# Reading a minibinder interface, mutation by mutation

The target is a dinitrogenase iron-molybdenum cofactor biosynthesis domain-containing protein from Thermodesulfobacteriota: MKIAVPIEGEMIAEHFGHAPQFAIYTVEGDTLKKELLVPPPHEPGVIPQWLSSLGVDCILCGMLGHRAVAFFEEFGIKIVSGVPPMPADEAVAQFLAGTLRVTPRFCGGGHGHGCGGHGHRL

The starting design is a 68-residue minibinder: SELRRTILRVFREAAESYPEDSPAGRRFKRIVRAGGADEAEYRRFFREHLELVREMRARGELPEPPIQ

Computed backbone of the complex, before any changes:
Amino acid sequence: MKIAVPIEGEMIAEHFGHAPQFAIYTVEGDTLKKELLVPPPHEPGVIPQWLSSLGVDCILCGMLGHRAVAFFEEFGIKIVSGVPPMPADEAVAQFLAGTLRVTPRFCGGGHGHGCGGHGHRL
Amino acid sequence: SELRRTILRVFREAAESYPEDSPAGRRFKRIVRAGGADEAEYRRFFREHLELVREMRARGELPEPPIQ
């Protein structure tokens, strides 16, 4: 299983499209490995396609725009949005431990316009 | 490594959130006390914890992952 996290330094970047790096965590049986990669330019669908080509199963992030959600869904990448500001290593550890708490937010995602007001969409 | 230290700390904290008298709580605490010193112990701790999380979810004892 591969988990992608957009990062700025050690911290989760709020918006994946402007993150200087991604941390890719690979869970294989009894091991967890972390790679730091520089993403391609932020253009529509480019980063989601790149993550798909790496075999990423899931993205952990802050907020996602409606268009980004559509691309991740097209590539079969599972979305964990609304992750609070925290170190990426800690977010992934909490996700794996079953203790990560989020407030998912998807702009425009099913109740017309407006971001951040509609609660969980998980 | 820093990632290993983070995993050990967070998994230890997760184990403390389980009821002390539950089978899961006792198993997590045993795993935490035994693990972390060498690579083989850490890898066993990591695998066993993930398997236990899956089992607890299957029994409705942990919430589902926050996946869309």

The site includes a target helical stretch from Asp89 to Ala97, strand residues such as Leu32, Lys78 and Ile79, and a loop carrying Asp30. The binder faces it with helices 1 and 3 and its C-terminal tail.

Every structure and binding effect here is computed, not measured. Each step mutates the incumbent, the best design so far, and is compared with it. Mutated residues always belong to the binder.

## 1. Ile67 to Ala

Q: Consider Ile67 to Ala, at a tail residue resting against target Lys78. Does it raise, lower or preserve binding?

A: It lowers predicted binding, so the starting design stays. Alanine makes no lasting contact, probably because it is too short to lie along the lysine's hydrocarbon stem.

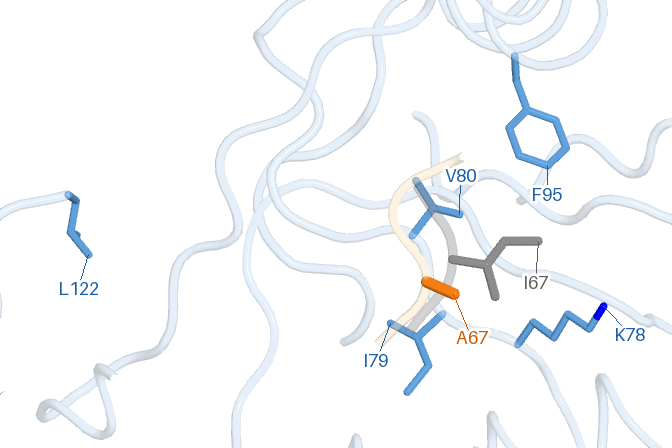
Ile67 to Ala near target Lys78, Ile79 and Phe95, with the old side chain gray, the new one orange and target residues blue. Dashes in these pictures mark polar contacts in a single prediction; the text counts only contacts that most of the models share.

## 2. Leu50 to Ile

Q: Leu50, in helix 3, leans on target Leu96. Is mutating it to Ile harmful or helpful?

A: Harmful, the prediction says, and Leu50 stays. Isoleucine still meets target Leu96. Binder Arg57 gains a hydrogen bond to target Phe95's backbone, while binder Thr6 loses target Glu90. Shape may matter here, since isoleucine branches closer to the backbone.

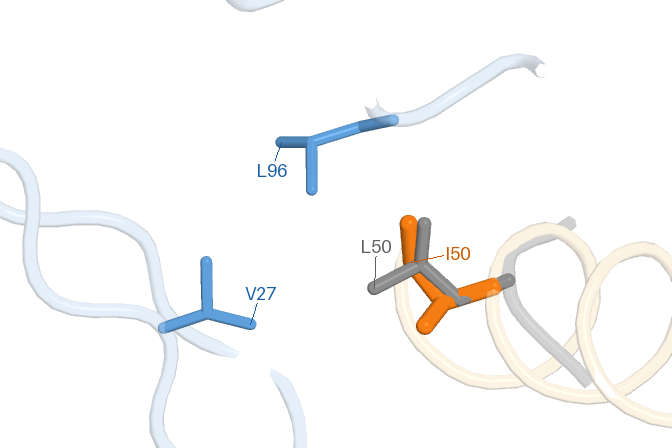
Leu50 to Ile beside target Val27 and Leu96.

## 3. Tyr18 to Lys, Pro63 to Ala

Q: Loop residue Tyr18 grazes target Ala97, while Pro63 has no regular partner. Could Tyr18 to Lys with Pro63 to Ala tighten the hold?

A: No, the modelled hold is looser, and neither is kept. Lys18 loses touch, and Ala63 only brushes target Gly98 and Arg101. Binder Arg47's salt bridge to target Asp30 goes, as does binder Thr6's contact with target Glu90. Either mutation could be responsible.

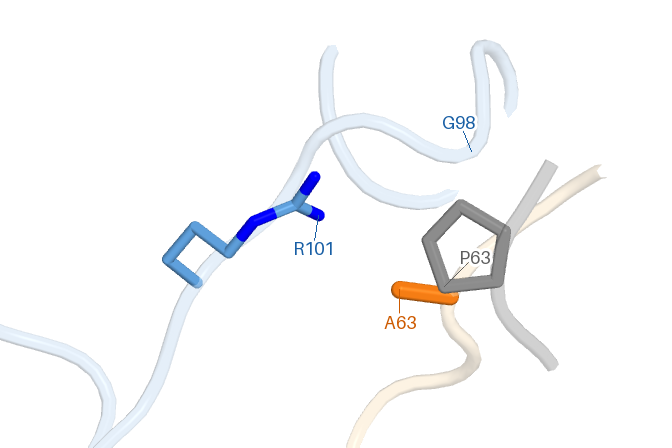
Pro63 to Ala near target Gly98 and Arg101.

## 4. Thr6 to Arg, Arg9 to His

Q: In helix 1, Thr6 sits against target Asp89 and Glu90, and Arg9 forms a salt bridge with that glutamate. What would you expect from Thr6 to Arg with Arg9 to His?

A: Expect much weaker binding, so the pair is dropped. Arg6 keeps both neighbours and takes over the bridge, while His9 disengages. Binder Arg47 loses its bridge, and the tail lets go of target Lys78 and Ile79. Relocating the charge may disturb the whole fit.

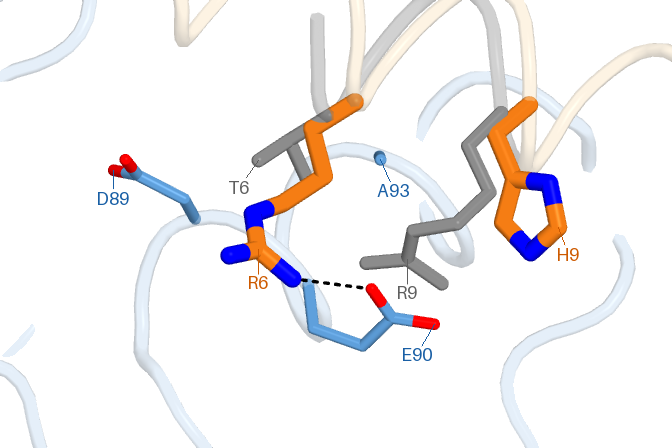
Thr6 to Arg and Arg9 to His by target Asp89, Glu90 and Ala93.

## 5. Glu2 to Ala, His49 to Phe

Q: Consider Glu2 to Ala with His49 to Phe. Glu2 lies near the like-charged target Glu10, and His49, in helix 3, skims target Ala97. Does binding rise, fall or hold?

A: It rises in the prediction, giving a new incumbent. Ala2 removes the like-charge pairing, Phe49 settles onto target Ala97, and binder Phe11 gains target Ala93. Less repulsion and better nonpolar coverage are both plausible, and this step cannot separate them.

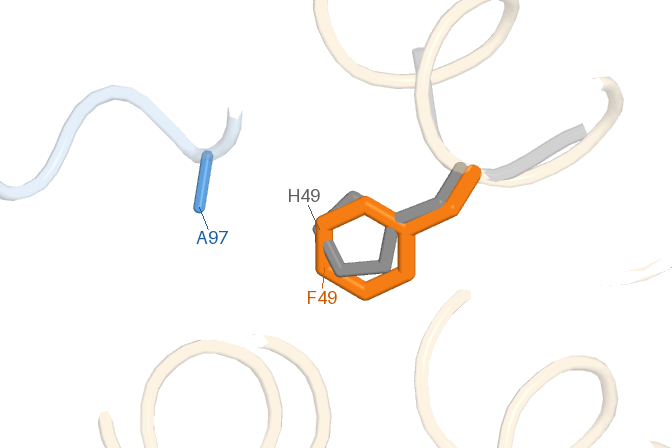
His49 to Phe beside target Ala97.

## 6. Thr6 to Leu, Val53 to Trp

Q: Thr6 adjoins target Asp89 and Glu90, and Val53, in helix 3, touches target Ala97. Is Thr6 to Leu with Val53 to Trp harmful or helpful?

A: Very harmful by prediction, and both are discarded. The binder cannot be placed reliably, so there are no new contacts to read. Both side chains grow, which makes crowding a reasonable guess.

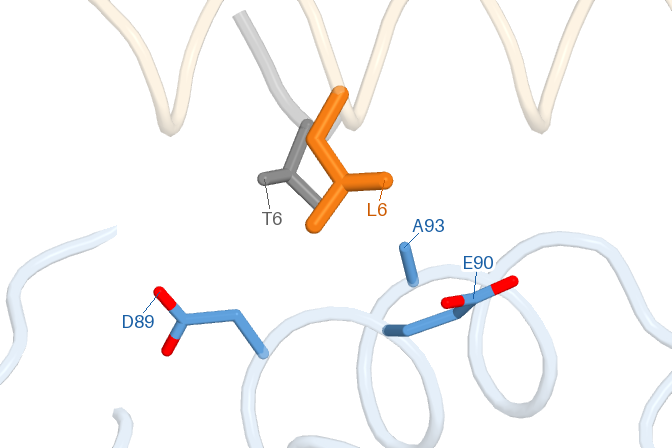
Thr6 to Leu near target Asp89, Glu90 and Ala93.

## 7. Phe46 to Tyr

Q: Phe46, in helix 3, nestles among target Val27, Asp30, Thr31, Leu32 and Leu96. Could mutating it to Tyr tighten the hold?

A: No, the predicted hold stays similar, and Phe46 remains. Tyrosine hydrogen-bonds to target Val27's backbone but gives up packing against that valine and Leu96. Binder Gln68 also picks up target Phe106. The polar gain may simply offset the nonpolar loss.

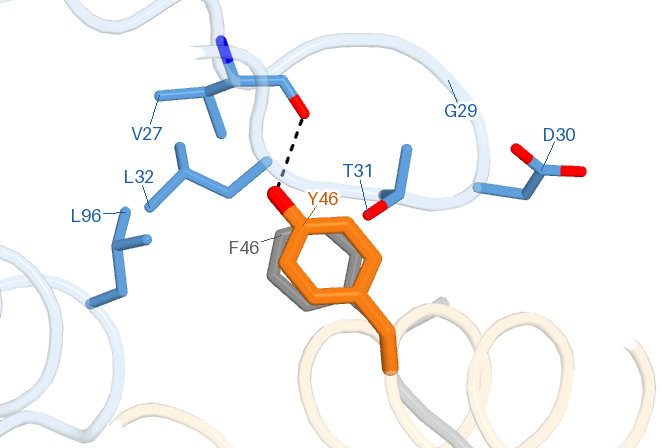
Phe46 to Tyr among target Val27, Asp30, Thr31, Leu32 and Leu96.

## 8. Tyr18 to His, Pro65 to Ala

Q: Tyr18 now hydrogen-bonds to target Ala97's backbone, and tail residue Pro65 lies on target Phe95. What would you expect from Tyr18 to His with Pro65 to Ala?

A: Expect roughly unchanged binding, so the incumbent stands. His18 loses the bond, Ala65 still reaches target Phe95, and binder Gln68 gains target Phe106. Neither the tyrosine's bond nor the proline's ring seems essential.

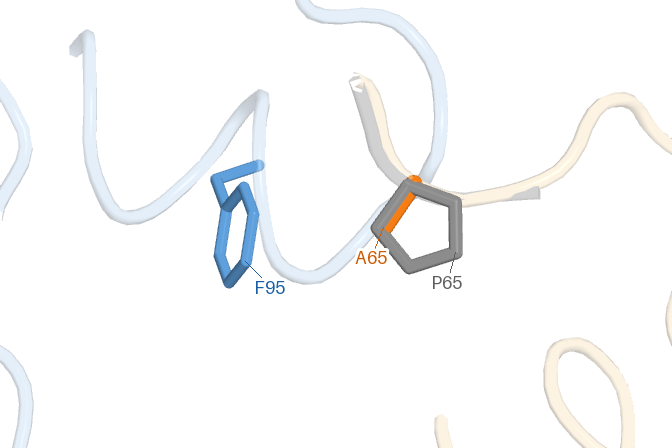
Pro65 to Ala against target Phe95.

## 9. Val10 to Thr, Ile67 to Ala

Q: Consider Val10 to Thr with Ile67 to Ala. Val10, in helix 1, covers target Ala93 and Gln94, and Ile67 meets target Lys78. Does the pair raise, lower or preserve binding?

A: It lowers computed binding and is set aside. Thr10 keeps both contacts. Ala67 merely grazes target Arg101, and binder Gln68 loses its backbone hydrogen bond to target Ile79. Ala67 was unfavorable alone in step 1, so it may suffice to explain this.

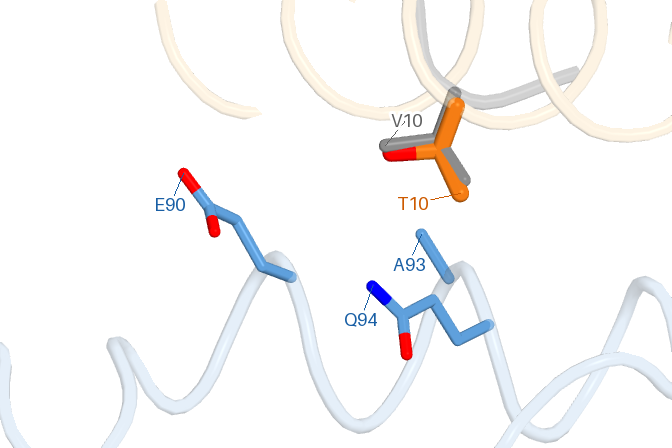
Val10 to Thr by target Glu90, Ala93 and Gln94.

## 10. Ala14 to Tyr, Gln68 to Trp

Q: Ala14, in helix 1, lightly touches target Ala97 and Thr99, while Gln68 bonds backbone to backbone with target Ile79. Is Ala14 to Tyr with Gln68 to Trp harmful or helpful?

A: Strongly harmful in the model, and neither is kept. Tyr14 rests on target Thr99, but Trp68 loses the bond and only skims target Lys78. Binder Ile67 gains target Ile79, and binder Phe11 loses target Ala93. Either large ring might push the binder out of position.

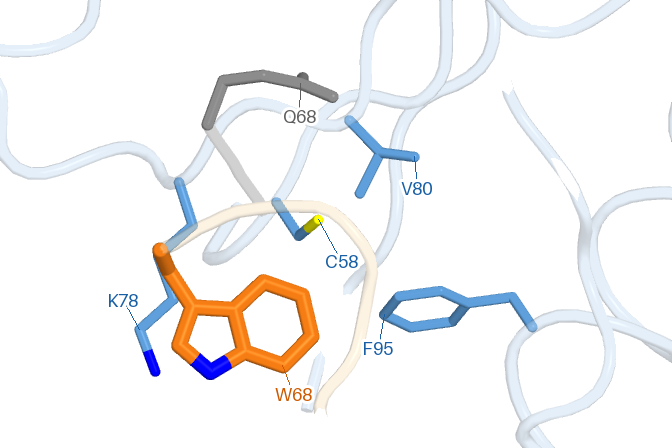
Gln68 to Trp near target Lys78, Val80 and Phe95, with the old binder laid onto the new pose.

## 11. Lys29 to Arg, Glu64 to Pro

Q: Neither Lys29, in helix 2, nor Glu64, in the tail, keeps contact with the target. Could Lys29 to Arg with Glu64 to Pro tighten the hold?

A: Yes, the predicted hold is tighter, and both join the incumbent. Neither new residue engages the target, so contacts do not explain it. Proline might stiffen the tail in a useful shape, but it is not tested alone.

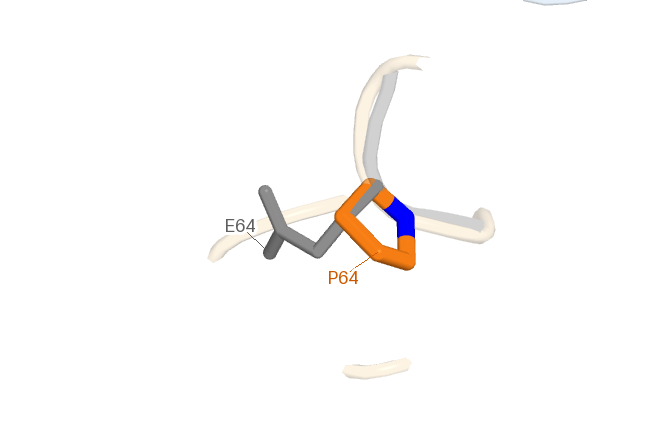
Glu64 to Pro, with no target residue close enough to draw.

## 12. Arg43 to Asn, Leu50 to Phe

Q: In helix 3, Arg43 lies against target Asp30 and Thr31 and forms a salt bridge with the aspartate, while Leu50 meets target Leu96. What would you expect from Arg43 to Asn with Leu50 to Phe?

A: Expect far weaker binding, and the incumbent stays. Asn43 touches only target Asp30, without the bridge. Phe50 spreads across target Met1, Val27 and Leu96, but binder Thr6 and Phe11 each lose a contact, and binder Glu13 nears the like-charged target Glu90. Lost charge pairing and added bulk could both contribute.

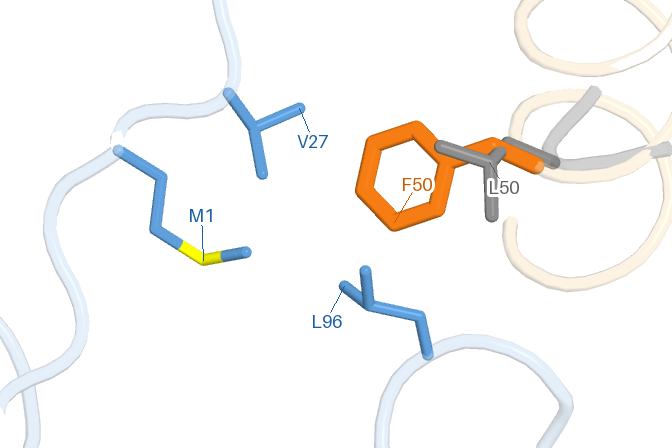
Leu50 to Phe among target Met1, Val27 and Leu96.

## 13. Ala40 to Glu

Q: Consider Ala40 to Glu, at a helix 3 position with no target partner. Does it raise, lower or preserve binding?

A: It preserves predicted binding and is not adopted. Glu40 also stays clear of the target, which probably explains the tolerance. Binder Gln68 drops a hydrogen bond to target Ser81 at no evident cost.

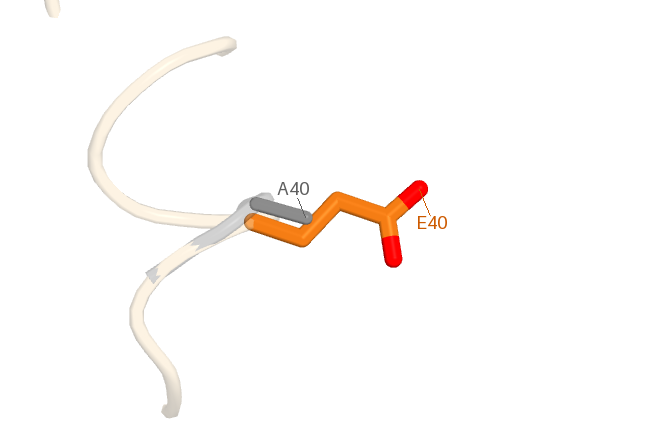
Ala40 to Glu, with no target residue within drawing range.

## 14. Asp38 to Glu

Q: Loop residue Asp38 makes no lasting target contact. Is mutating it to Glu harmful or helpful?

A: Helpful, by prediction, and this becomes the incumbent. Glu38 carries the same charge on a longer side chain and still finds no target partner. The contacts offer no explanation.

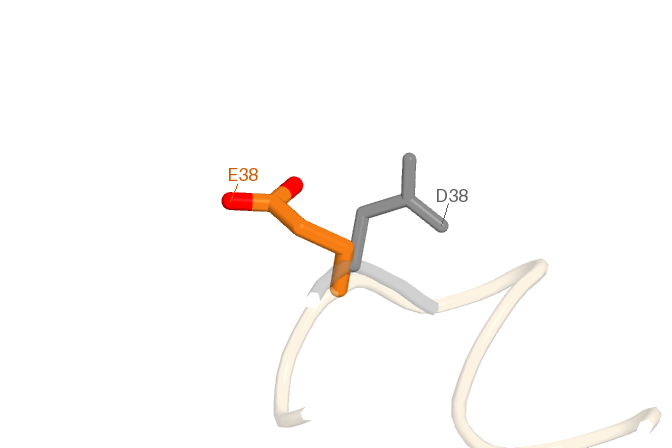
Asp38 to Glu, with no target residue near enough to show.

## 15. Val10 to Thr, Phe49 to Met

Q: Val10 covers target Ala93 and Gln94, and Phe49 covers target Ala97. Could Val10 to Thr with Phe49 to Met tighten the hold?

A: No, the modelled hold is far looser, and both are rejected. Thr10 retains its neighbours, but Met49 disengages and binder Phe11 loses target Ala93. This reverses the contact gains of step 5 and suggests the ring matters, though threonine's polarity may share the blame.

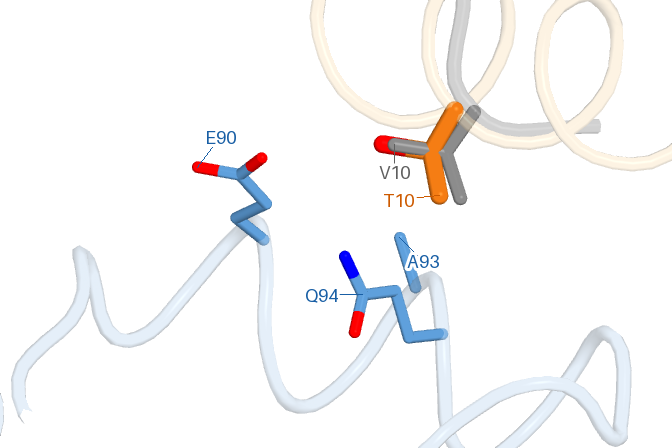
Val10 to Thr facing target Glu90, Ala93 and Gln94.

## 16. Ile7 to Val, Ala40 to Glu

Q: Ile7, in helix 1, sits against target Leu32 and Ala93, while Ala40 has no partner. What would you expect from Ile7 to Val with Ala40 to Glu?

A: Expect about the same binding, leaving the incumbent in place. Val7 only brushes those two residues, and Glu40 stays out of contact. Glu40 was neutral alone, so position 7 appears able to spare a carbon.

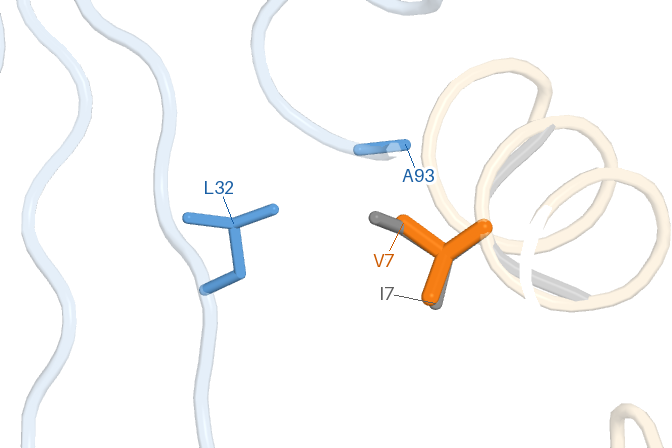
Ile7 to Val beside target Leu32 and Ala93.

## 17. Leu3 to Gln, Gln68 to Ala

Q: Consider Leu3 to Gln with Gln68 to Ala. Leu3, in helix 1, touches target Leu32 and Asp89. Gln68 bonds to target Ile79's backbone and now also rests on target Ser81, hydrogen-bonding to its backbone and side chain. Does binding rise, fall or hold?

A: It falls in the prediction, and neither is kept. Gln3 retains only target Leu32, and Ala68 loses every contact. A released tail is a plausible cause, as is the added polarity at position 3.

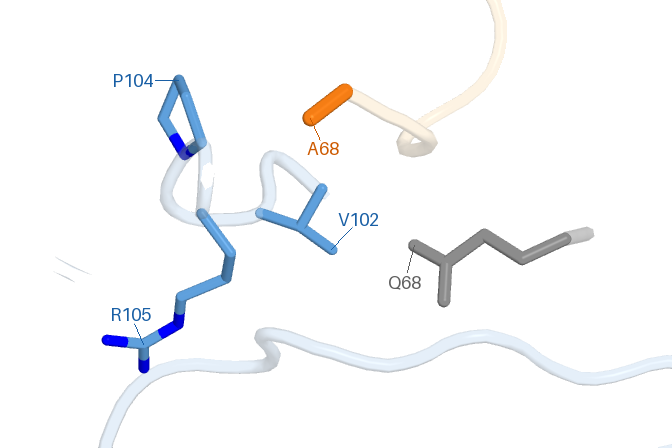
Gln68 to Ala near target Val102, Pro104 and Arg105, with the old binder laid onto the new pose.

## 18. Ile7 to Val, Arg57 to Gln

Q: Ile7 meets target Leu32 and Ala93, and Arg57, in helix 3, skims target Phe95 and Gly98. Is Ile7 to Val with Arg57 to Gln harmful or helpful?

A: Neither, the prediction suggests, so the incumbent remains. Val7 again makes lighter contact, and Gln57 grazes only target Gly98. Binder Arg47 loses its bridge to target Asp30, so that bridge may be dispensable.

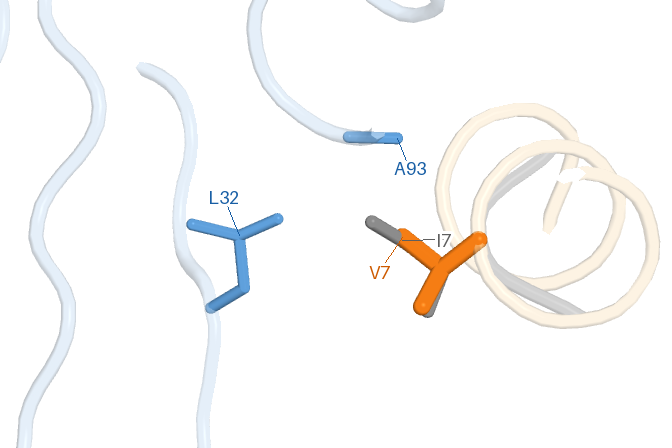
Ile7 to Val near target Leu32 and Ala93.

## What this target wants

The best design comes from step 14 and carries Glu2 to Ala, Lys29 to Arg, Asp38 to Glu, His49 to Phe and Glu64 to Pro. It is predicted to bind far better than the start, with a confidently modelled interface.

Its sequence is: SALRRTILRVFREAAESYPEDSPAGRRFRRIVRAGGAEEAEYRRFFREFLELVREMRARGELPPPPIQ

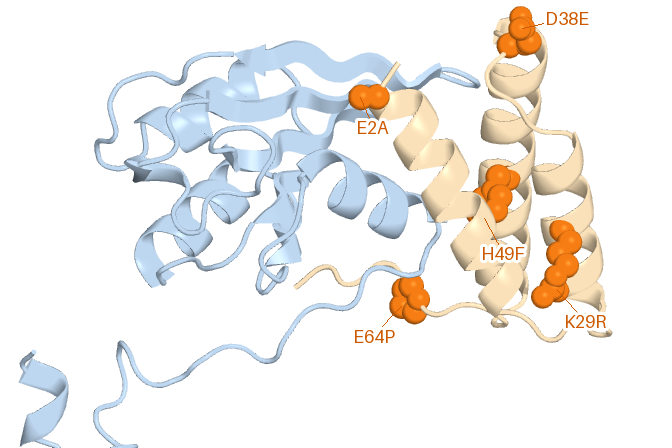
The final complex, with the target pale blue, the binder pale orange and side chains that differ from the start as orange spheres.

The predictions favor a snug nonpolar face over target Leu32, Ala93, Leu96 and Ala97, supplied by binder Leu3, Ile7, Val10, Phe11, Phe46, Phe49, Leu50 and Val53. Position 50 prefers leucine to isoleucine, and position 49 seems to suit phenylalanine. Valine at 7 and tyrosine at 46 are tolerated.

Around that face, the favored designs keep binder Arg9 opposite target Glu90, Arg43 and Arg47 opposite target Asp30, and a small Thr6. In the tail, binder Pro65 and Pro66 lie on target Phe95, Ile67 gives target Lys78 a sizeable nonpolar partner, and Gln68 bonds to target Ile79 and Ser81.

The predictions argue against shortening Ile67 and, on evidence from paired mutations only, against removing Arg9, Arg43 or Gln68, keeping an acid at position 2, or adding bulk at 6, 14, 50 or 53. They also favor some mutations outside the interface, for reasons the contacts do not reveal.